The target is a DRBM domain-containing protein from Amniota.

Target sequence, possibly a single domain: MVAASPGKTPISLLQEYGTRLGRTPGYDLLKAEGQAHQPNFTFRVTLGDISCTGQGPSKKAAKHKAAEVALRLLRGGGAMLEPLEQRWGLGGH

Starting antibody Fv, with heavy and light chains each numbered sequentially: VH: QITLKESGPTLVKPTQTLTLTCTFSGFSLNTRNNGVSWIRQPPGKALEWLASISYTDRTRNNPSLKSRLTVTKDTSKNQVVLTMTNMDPVDTATYYCARAQIYGPSITLFGIWGQGTLVTVSS VL: DIQMTQSPSSLSTSVGDRVTITCRASQDIRYNLAWYQQKPGKAPKLLIYAADVLESGVASRFSGSGSGTDFTFTISSLQPEDVATYFCQQSYSFPLTFGQGTKLEIK

Predicted complex (target, then binder):
């Protein structure tokens, strides 16, 4: 459902969420593995208490996946022992 | 290295109260994003989530067990205790404790489990 | 409560075959689905979370897909060590619930 916004990437959408909260998403390369013809990169994205990973055949693809996973947490409404909305003051969307 | 281990009685009579202890290492319940959950599995059957406790002492219990469950923690000992009242033969199962991730793509995932302990309820 | 229904309940196939297991949620759970592997006498092992994200250290032959109510778990090329029971679990709302499992065997 993250891709329902035409013309915007998961990275761009996550930046927009961060701006509303006065925070900037951080990205860290965790692993670069695989052979040159089939590389596999793993990135971590952090935004407040959210920390997720994503993998892909390029650094850009891995970042996109990590951001997409983070957006699933922010907008997915998953079962949490400590709700994110209460901790961050996230408004309705 | 994160580990968890369940301890307690393996045989309980009907109506008795079960007390199980989860002793863990490699993480602390004082640290954000950590929780511990109890899950059981009757022989040959599906897993059933019982309860979870977070780093802030917030708990969630499976409502199907009607307040039979209490979960407490002793952070100084790295222990979580499950108490389950009025045991019945249908409660015979392997009981697991697991590290519950509080954040990430889904906060209530069970990434690292103890080995489990079989609790048999019979007269 | 959200019911998770797996299909098939058991499956027997050959080493090297592609394996597909499905899981259906009784309501929209978006991407809040995990897959576990459980070998006899052992605790479950988390393989996939958020519908399609591989847990660290998990072999790339395992994958997941889907959203909403219909989810698929795939082993691209079955290996002998993959003999196990596989469970889905929804992480959308409490109480957390698991599928009944799919027992995978090699012919």
């Amino acid at each position: 459902m993250v891709a329902a916004s035409p013309g915007k990437t998961p990275i761009s959408l996550l930046q927009e969420y961060g701006t509303r909260l006065g925070r900037t998403p951080g990205y860290d390369l965790l692993k670069a593995e695989g052979q040159a013809h089939q590389p596999n990169f793993t990135f971590r994205v952090t935004l407040g208490d959210i920390s997720c990973t994503g993998q892909g055949p390029s650094k850009k693809a891995a970042k996109h996946k990590a951001a997409e996973v983070a957006l699933r947490l922010l907008r997915g409404g998953g079962a949490m022992l400590e709700p994110l909305e209460q901790r961050w003051g996230l408004g309705g969307h | 290295q994160i580990t968890l281990k369940e301890s307690g009685p393996t045989l309980v009579k009907p109506t008795q109260t079960l007390t199980l202890t989860c002793t863990f290492s490699g993480f602390s319940l004082n640290t954000r994003n950590n929780g511990v959950s109890w899950i059981r599995q009757p022989p040959g059957k599906a897993l059933e989530w019982l309860a979870s406790i977070s780093y802030t002492d917030r708990t969630r219990n499976n409502p199907s067990l009607k307040s039979r469950l209490t979960v407490t923690k002793d952070t100084s000992k790295n222990q979580v205790v499950l108490t389950m009242t009025n045991m019945d033969p249908v409660d015979t199962a392997t009981y697991y404790c697991a590290r519950a991730q509080i954040y990430g793509p889904s906060i209530t995932l069970f990434g690292i489990w103890g080995q489990g302990t079989l609790v048999t309820v019979s007269s | 409560d959200i019911q998770m229904t797996q299909s098939p309940s058991s499956l027997s196939t050959s080493v090297g075959d592609r394996v597909t297991i499905t899981c259906r949620a009784s309501q929209d759970i978006r991407y809040n689905l995990a897959w576990y592997q459980q070998k006899p006498g052992k605790a479950p092992k988390l393989l996939i979370y958020a519908a399609d994200v591989l847990e660290s250290g998990v072999a790339s032959r395992f994958s997941g897909s889907g959203s909403g109510t219909d989810f698929t778990f795939t082993i691209s090329s079955l290996q002998p060590e993959d003999v196990a029971t596989y469970f889905c679990q929804q992480s959308y709302s409490f109480p957390l619930t698991f599928g009944q499992g799919t027992k995978l065997e090699i012919k």

All structures and effects on binding described here are computed by a model, not measured.

## Light Ala50 and Tyr92

What does light A50E/Y92A do to the starting design, our first reference? Light Ala50 hydrogen-bonds through its backbone to target Arg72, while light Tyr92 rests on target Gly77 and shares a backbone hydrogen bond with Ala79.

The mutant comes out behind in the prediction. It cannot be placed reliably on the target, so its contacts are unknown, and either the added charge or the missing ring could be responsible.

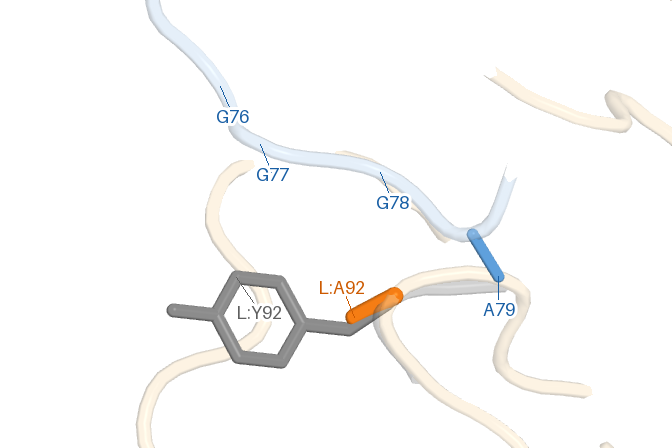
Light Y92A overlaid on the reference pose near target Gly76 to Ala79, with the old side chain gray, the new one orange and target residues blue. These views use one predicted model apiece and draw its polar contacts as dashes; some don't hold up in repeat predictions, and the text doesn't count them.

## Heavy Thr59 and light Tyr92

How about adding positive charge with heavy T59K/light Y92R? Heavy Thr59 has no lasting contact with the target, and light Tyr92 lies along the target's glycine-rich loop.

This pair is predicted to strengthen binding and becomes the reference. Light Arg92 keeps the tyrosine's contacts and adds a hydrogen bond to the backbone of target Gly77. Elsewhere, heavy Arg58 and Tyr103 gain contacts with target Pro83 and Leu73, respectively. Glycines leave backbone carbonyls accessible, which plausibly suits arginine. Heavy Lys59 stays out of contact, though an indirect contribution is possible.

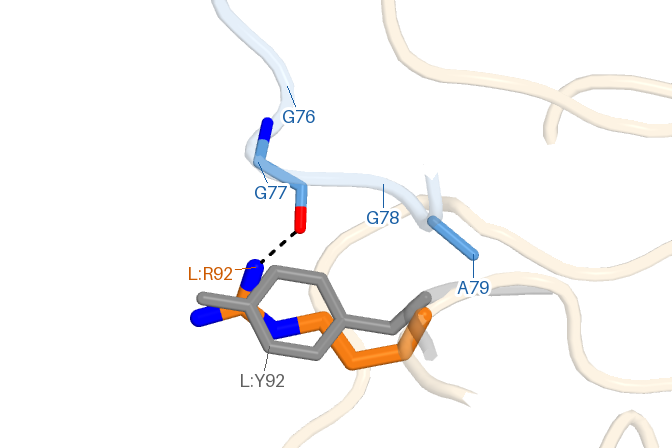
Light Y92R beside target Gly76, Gly77, Gly78 and Ala79.

## Light Arg30 and Ser93

Do glancing contacts matter, such as those altered by light R30S/S93V? Light Arg30 brushes target Arg75 to Gly77, and light Ser93 just reaches target Ala79.

Predicted binding weakens. Light Val93 still grazes target Ala79, but light Ser30 falls out of contact, and light Asn32 loses its hydrogen bond to the backbone of target Gly76. That neighboring loss may explain the cost.

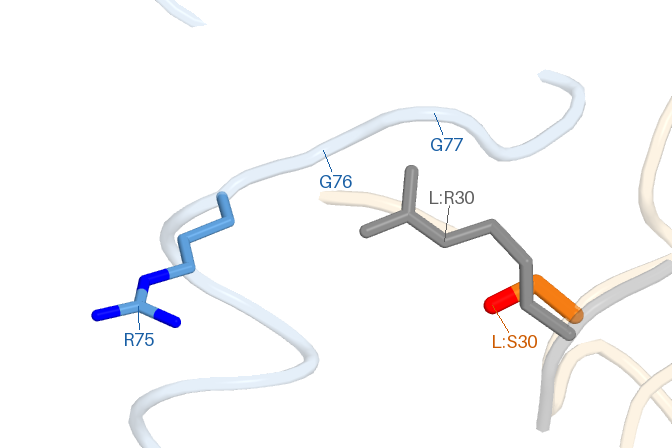
Light R30S with target Arg75, Gly76 and Gly77.

## Heavy Ser54 and Pro105

What happens when heavy S54A/P105G trims two side chains? Heavy Ser54 touches target Leu81 and Glu82, hydrogen-bonding to the latter, and heavy Pro105 leans on target Leu84.

The mutant comes out about level in the prediction, so the reference stays. Heavy Ala54 retains only the contact with target Leu81. Meanwhile, heavy Gly105 forms backbone hydrogen bonds with target Leu81 and Glu82, and heavy Ser106 meets target Ala79. Gains and losses may cancel.

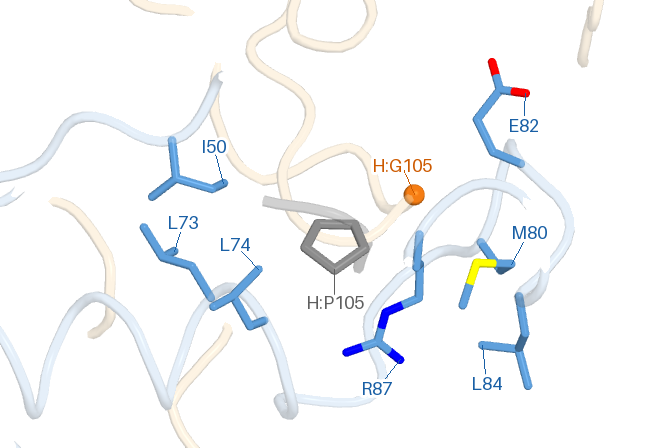
Heavy P105G among target residues including Met80, Glu82 and Leu84.

## Heavy Ser54 and light Asn32

How do longer side chains fare in heavy S54R/light N32Q? Both original residues make hydrogen bonds, heavy Ser54 to target Glu82 and light Asn32 to the backbone of target Gly76.

The prediction puts this mutant far behind, with no trustworthy pose to inspect. Arginine near a glutamate sounds attractive, but either longer side chain may overshoot a partner that the short one reaches comfortably.

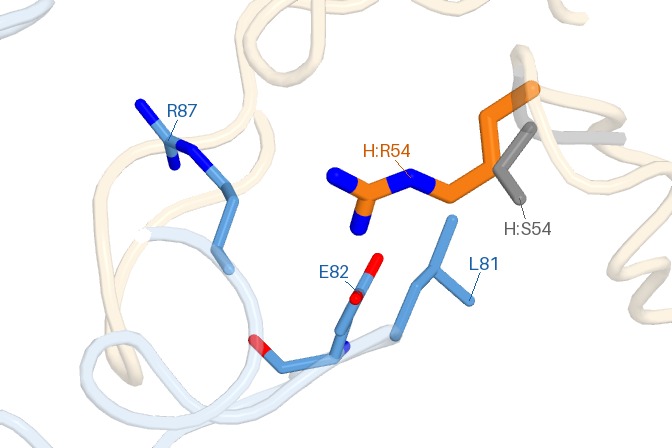
Heavy S54R near target Leu81, Glu82 and Arg87.

## Light Arg30 and Ala50

What follows when light R30T/A50W shrinks one residue and enlarges another? Light Arg30 skims target Arg75 to Gly77, and light Ala50 makes a backbone hydrogen bond to target Arg72.

Together, the replacements are predicted to weaken binding. Light Trp50 keeps that bond and reaches target Val69 and Leu73, and light Tyr31 gains a bond to the backbone of target Arg72. However, light Thr30 loses contact, and the bond from light Asn32 to target Gly76 disappears again. Both mutants lacking light Arg30 share this loss, so the tryptophan may not be at fault.

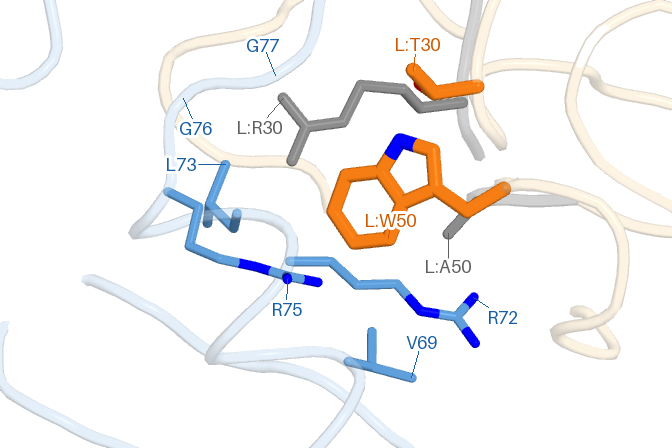
Light R30T/A50W with target Val69, Arg72, Leu73 and Arg75 to Gly77.

## Heavy Ser52 and Arg58

What if heavy S52R/R58L relocates an arginine? Heavy Ser52 only grazes target Leu81. Heavy Arg58 lies against target Leu81 to Pro83, with a salt bridge to Glu82 and a hydrogen bond to Gln86.

Modelled binding is much weaker, and no dependable pose emerges. Leucine cannot reproduce those polar interactions, and the new arginine may crowd target Leu81, but the two effects cannot be separated.

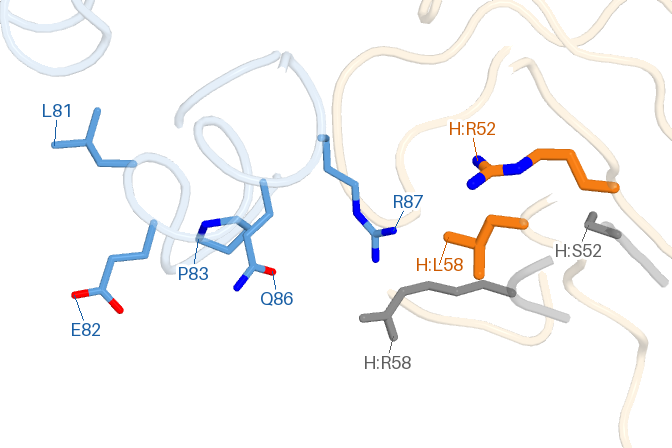
Heavy S52R/R58L around target Leu81 to Pro83, Gln86 and Arg87.

## Heavy Thr56 and light Tyr49

What is the effect of removing hydroxyl groups with heavy T56I/light Y49F? Heavy Thr56 touches and hydrogen-bonds to target Glu82, while light Tyr49, a framework residue, sits against target Cys52.

The mutant falls behind in the prediction. Heavy Ile56 touches target Glu82 without bonding to it, and heavy Ser54 also loses its bond there, although heavy Tyr55 gains one. Light Phe49 has no persistent contact. Poorer hydrogen bonding around the glutamate is a plausible cause, but either replacement could contribute.

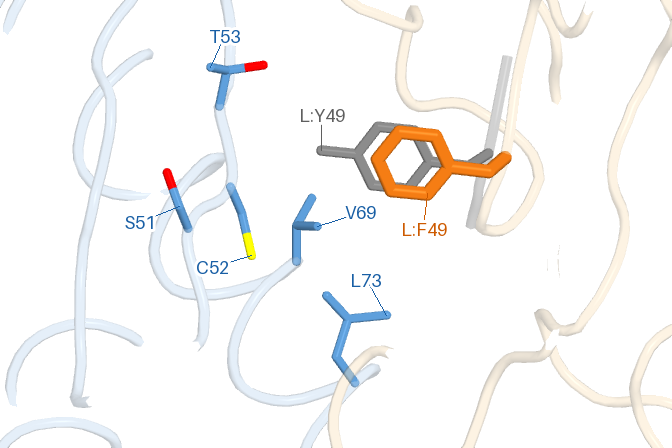
Light Y49F near target Ser51 to Thr53, Val69 and Leu73.

## Light Ala50 alone

How does light A50V perform by itself? The alanine's only interaction is its backbone hydrogen bond to target Arg72.

Valine comes out ahead in the prediction and is carried into the new reference. It preserves the bond and also nestles against target Arg72. With no accompanying replacement, the credit is its own: a little more nonpolar bulk probably fills space beside the arginine's long side chain.

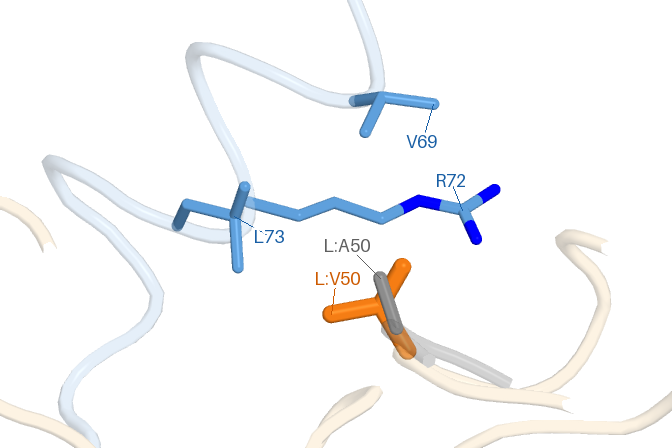
Light A50V beside target Val69, Arg72 and Leu73.

## Heavy Pro105 and light Asp52

What comes of removing one proline and adding another in heavy P105L/light D52P? In this reference, heavy Pro105 touches target Leu84 and shares a backbone hydrogen bond with Glu82. Light Asp52 forms salt bridges with target Lys65 and Arg72.

The pair is predicted to weaken binding greatly, and the antibody adopts a different pose. Heavy Leu105 now bonds backbone to backbone with target Gly77, while light Pro52 merely touches target Arg72. Lost charge pairing and altered loop shapes are both plausible causes.

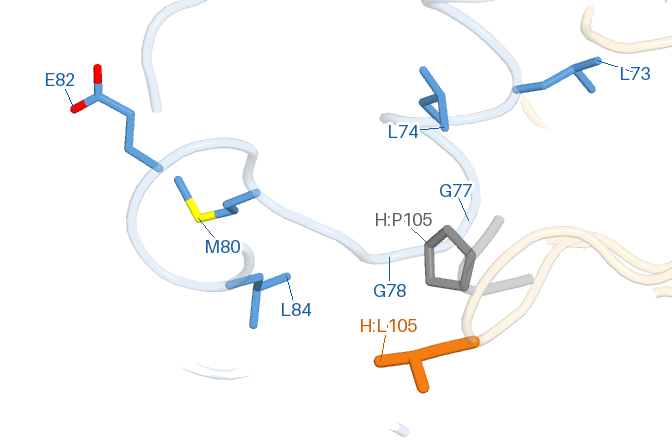
Heavy P105L with target residues including Gly77, Glu82 and Leu84.

## Heavy Ser106 and light Asn32

Are small polar residues interchangeable, as in heavy S106D/light N32T? Heavy Ser106 and light Asn32 hydrogen-bond to the target backbone at Ala79 and Gly76, respectively.

Here the mutant lands far behind in the prediction, docked differently. Heavy Asp106 only skims target Arg87, and light Thr32 holds no stable contact. Aspartate's side chain cannot donate a hydrogen bond as serine's can, and threonine has less reach than asparagine, so either might loosen the grip on this loop.

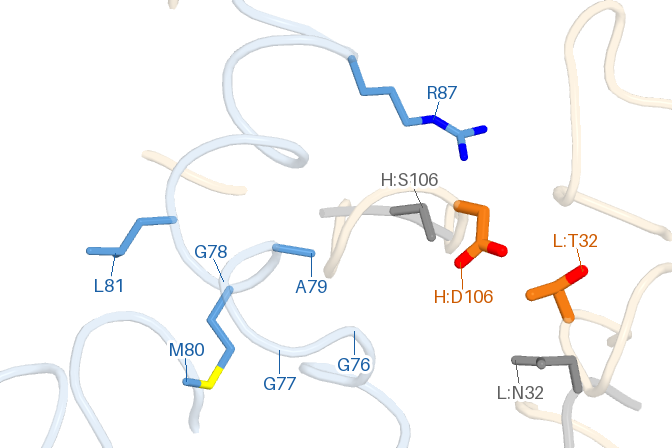
Heavy S106D/light N32T with target Gly76 to Leu81 and Arg87.

## Light Phe94

Does exchanging a ring for a branched side chain matter in light F94L? The phenylalanine lies against target Ala79 and Met80.

Leucine weakens predicted binding. It keeps target Ala79 but loses Met80. Elsewhere, heavy Ser106 picks up target Gly78, and heavy Arg32 no longer sits near the like-charged target Arg87, yet these changes do not compensate. The broader ring probably covers this nonpolar stretch better.

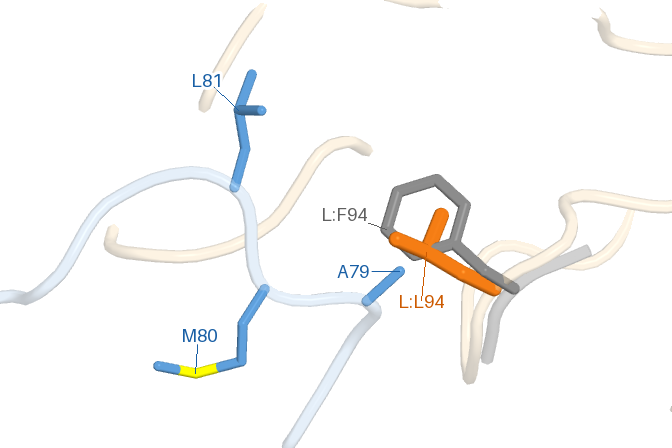
Light F94L beside target Ala79, Met80 and Leu81.

## Heavy Ser54 alone

How does a polar ring fare in heavy S54H? The serine contacts target Leu81 and Glu82 and hydrogen-bonds to the glutamate.

Histidine comes out behind in the prediction. It touches both residues but makes no hydrogen bond, and heavy Thr56 loses target Glu82 altogether, although heavy Ser106 gains target Gly78. The ring seems to crowd the site. That would fit the earlier mutants, where the one carrying alanine holds level and the one carrying arginine does not.

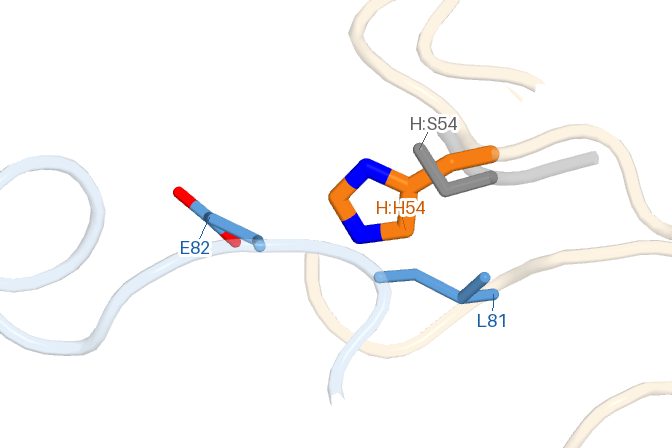
Heavy S54H next to target Leu81 and Glu82.

## Heavy Gly104 and light Asp52

What do added bulk and a reversed charge bring in heavy G104W/light D52K? Heavy Gly104 has a faint contact with target Ile50, and light Asp52 pairs with target Lys65 and Arg72.

Predicted binding drops sharply, leaving the pose unresolved. Lysine would face two positive residues, and tryptophan may not fit where glycine does. Both mutants that remove light Asp52 fare very poorly, though neither isolates it.

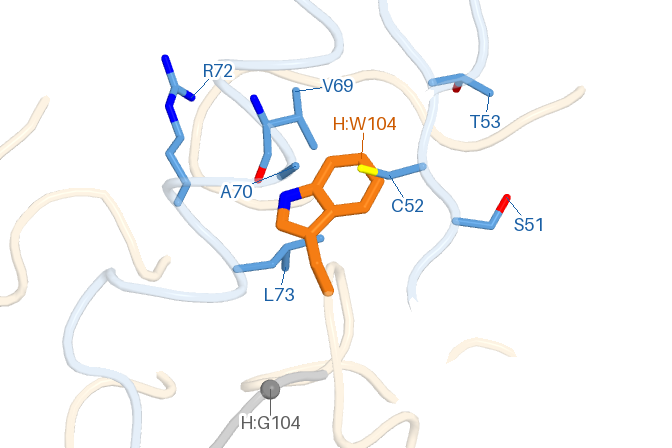
Heavy G104W overlaid on the reference pose near target residues including Ser51 to Thr53, Val69 and Leu73.

## Heavy Ile107

What does an aromatic side chain do in heavy I107Y? The isoleucine makes only marginal contact with target Leu73.

The prediction places tyrosine behind the reference. It reaches target Leu81 and Glu82, and light Arg30 and Arg92 gain hydrogen bonds to the backbone of target Gly76. However, light Asn32 loses its bond there, and light Arg92 no longer rests on target Gly77. The replacement appears to disturb how the other chain holds the loop.

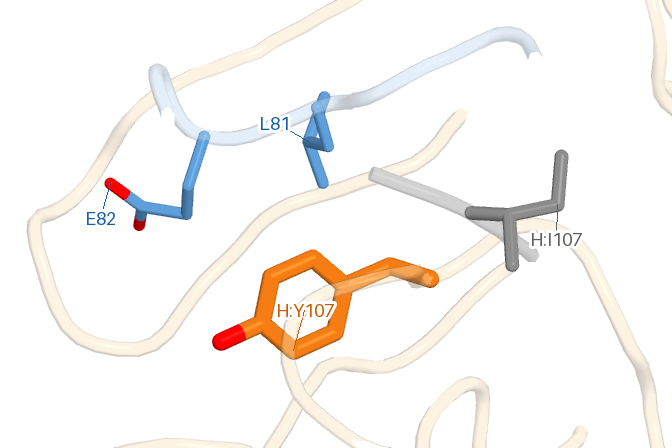
Heavy I107Y with target Leu81 and Glu82, the reference antibody overlaid on the mutant's pose.

## Heavy Ser54 and light Tyr49

How does the interface respond to new charges from heavy S54R/light Y49D? Heavy Ser54 engages target Leu81 and Glu82, while light Tyr49 has no consistent contact in this reference.

The mutant trails far behind in the prediction, and its pose shifts. Neither new residue settles against the target, heavy Thr56 loses its hold on target Glu82, and heavy Arg58 stops leaning on it. Crowding at heavy position 54 again seems likely, although the aspartate may share the blame.

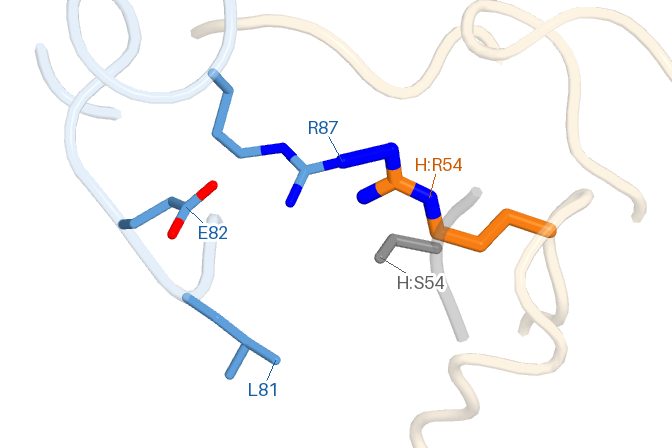
Heavy S54R with target Leu81, Glu82 and Arg87.

## Light Val53 and Ser91

Do the modest size changes of light V53A/S91T register? Light Val53 touches target Val69, and light Ser91 shares a backbone hydrogen bond with target Ala79.

The replacements are predicted to strengthen binding, and both enter the reference. Each new residue keeps its predecessor's contact, and the gains appear elsewhere: light Tyr49 settles onto target Val69 and Leu73, and heavy Asn33 meets target Asp49. A subtle improvement in fit may be responsible, though neither replacement can be credited alone.

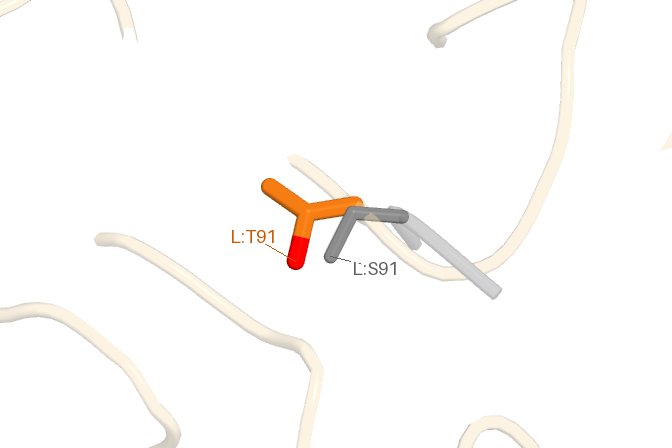
Light S91T, with no target residue close enough to be drawn.

## What the target wants

The best design overall carries heavy T59K and light A50V/V53A/S91T/Y92R. It comes out far ahead of the start in the prediction, with moderate confidence in its modelled interface.

Its sequence: VH: QITLKESGPTLVKPTQTLTLTCTFSGFSLNTRNNGVSWIRQPPGKALEWLASISYTDRKRNNPSLKSRLTVTKDTSKNQVVLTMTNMDPVDTATYYCARAQIYGPSITLFGIWGQGTLVTVSS VL: DIQMTQSPSSLSTSVGDRVTITCRASQDIRYNLAWYQQKPGKAPKLLIYVADALESGVASRFSGSGSGTDFTFTISSLQPEDVATYFCQQTRSFPLTFGQGTKLEIK

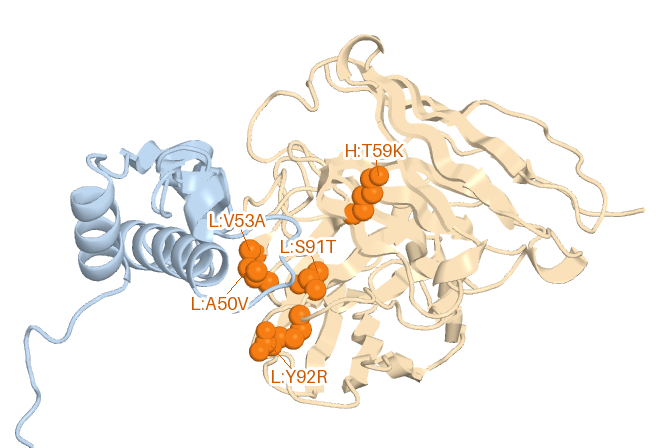
The whole final complex, with the target pale blue, the antibody pale orange and side chains that differ from the start as orange spheres.

Along the target loop from Gly76 to Ala79, the predictions favor hydrogen bonds to the backbone. The side chains of light Asn32 and Arg92 supply these, as do the backbones of light Thr91 and Arg92. Mutants that lose the light Asn32 bond consistently fall behind, and keeping light Arg30 may help preserve it. Next door, target Ala79 to Leu81 is better served by phenylalanine than leucine at light position 94.

Around target Glu82, the predictions favor small hydroxyl-bearing residues at heavy positions 54 and 56, with heavy Arg58 and Arg60 lying against target Leu81. Alanine at heavy 54 is tolerated alongside heavy P105G, but histidine and arginine there are best avoided.

On the target helix, the favored arrangement is a negative light Asp52 facing target Lys65 and Arg72, with compact nonpolar residues at light 50 and 53 and light Tyr49 covering target Val69 and Leu73. Valine at light 50 has the cleanest support, since it is tested alone.

Across the interface, the predictions discourage removing that negative charge or adding bulk that disrupts neighboring contacts, as tyrosine at heavy 107 appears to do. They favor replacements that keep their predecessors' interactions while adding to the fit.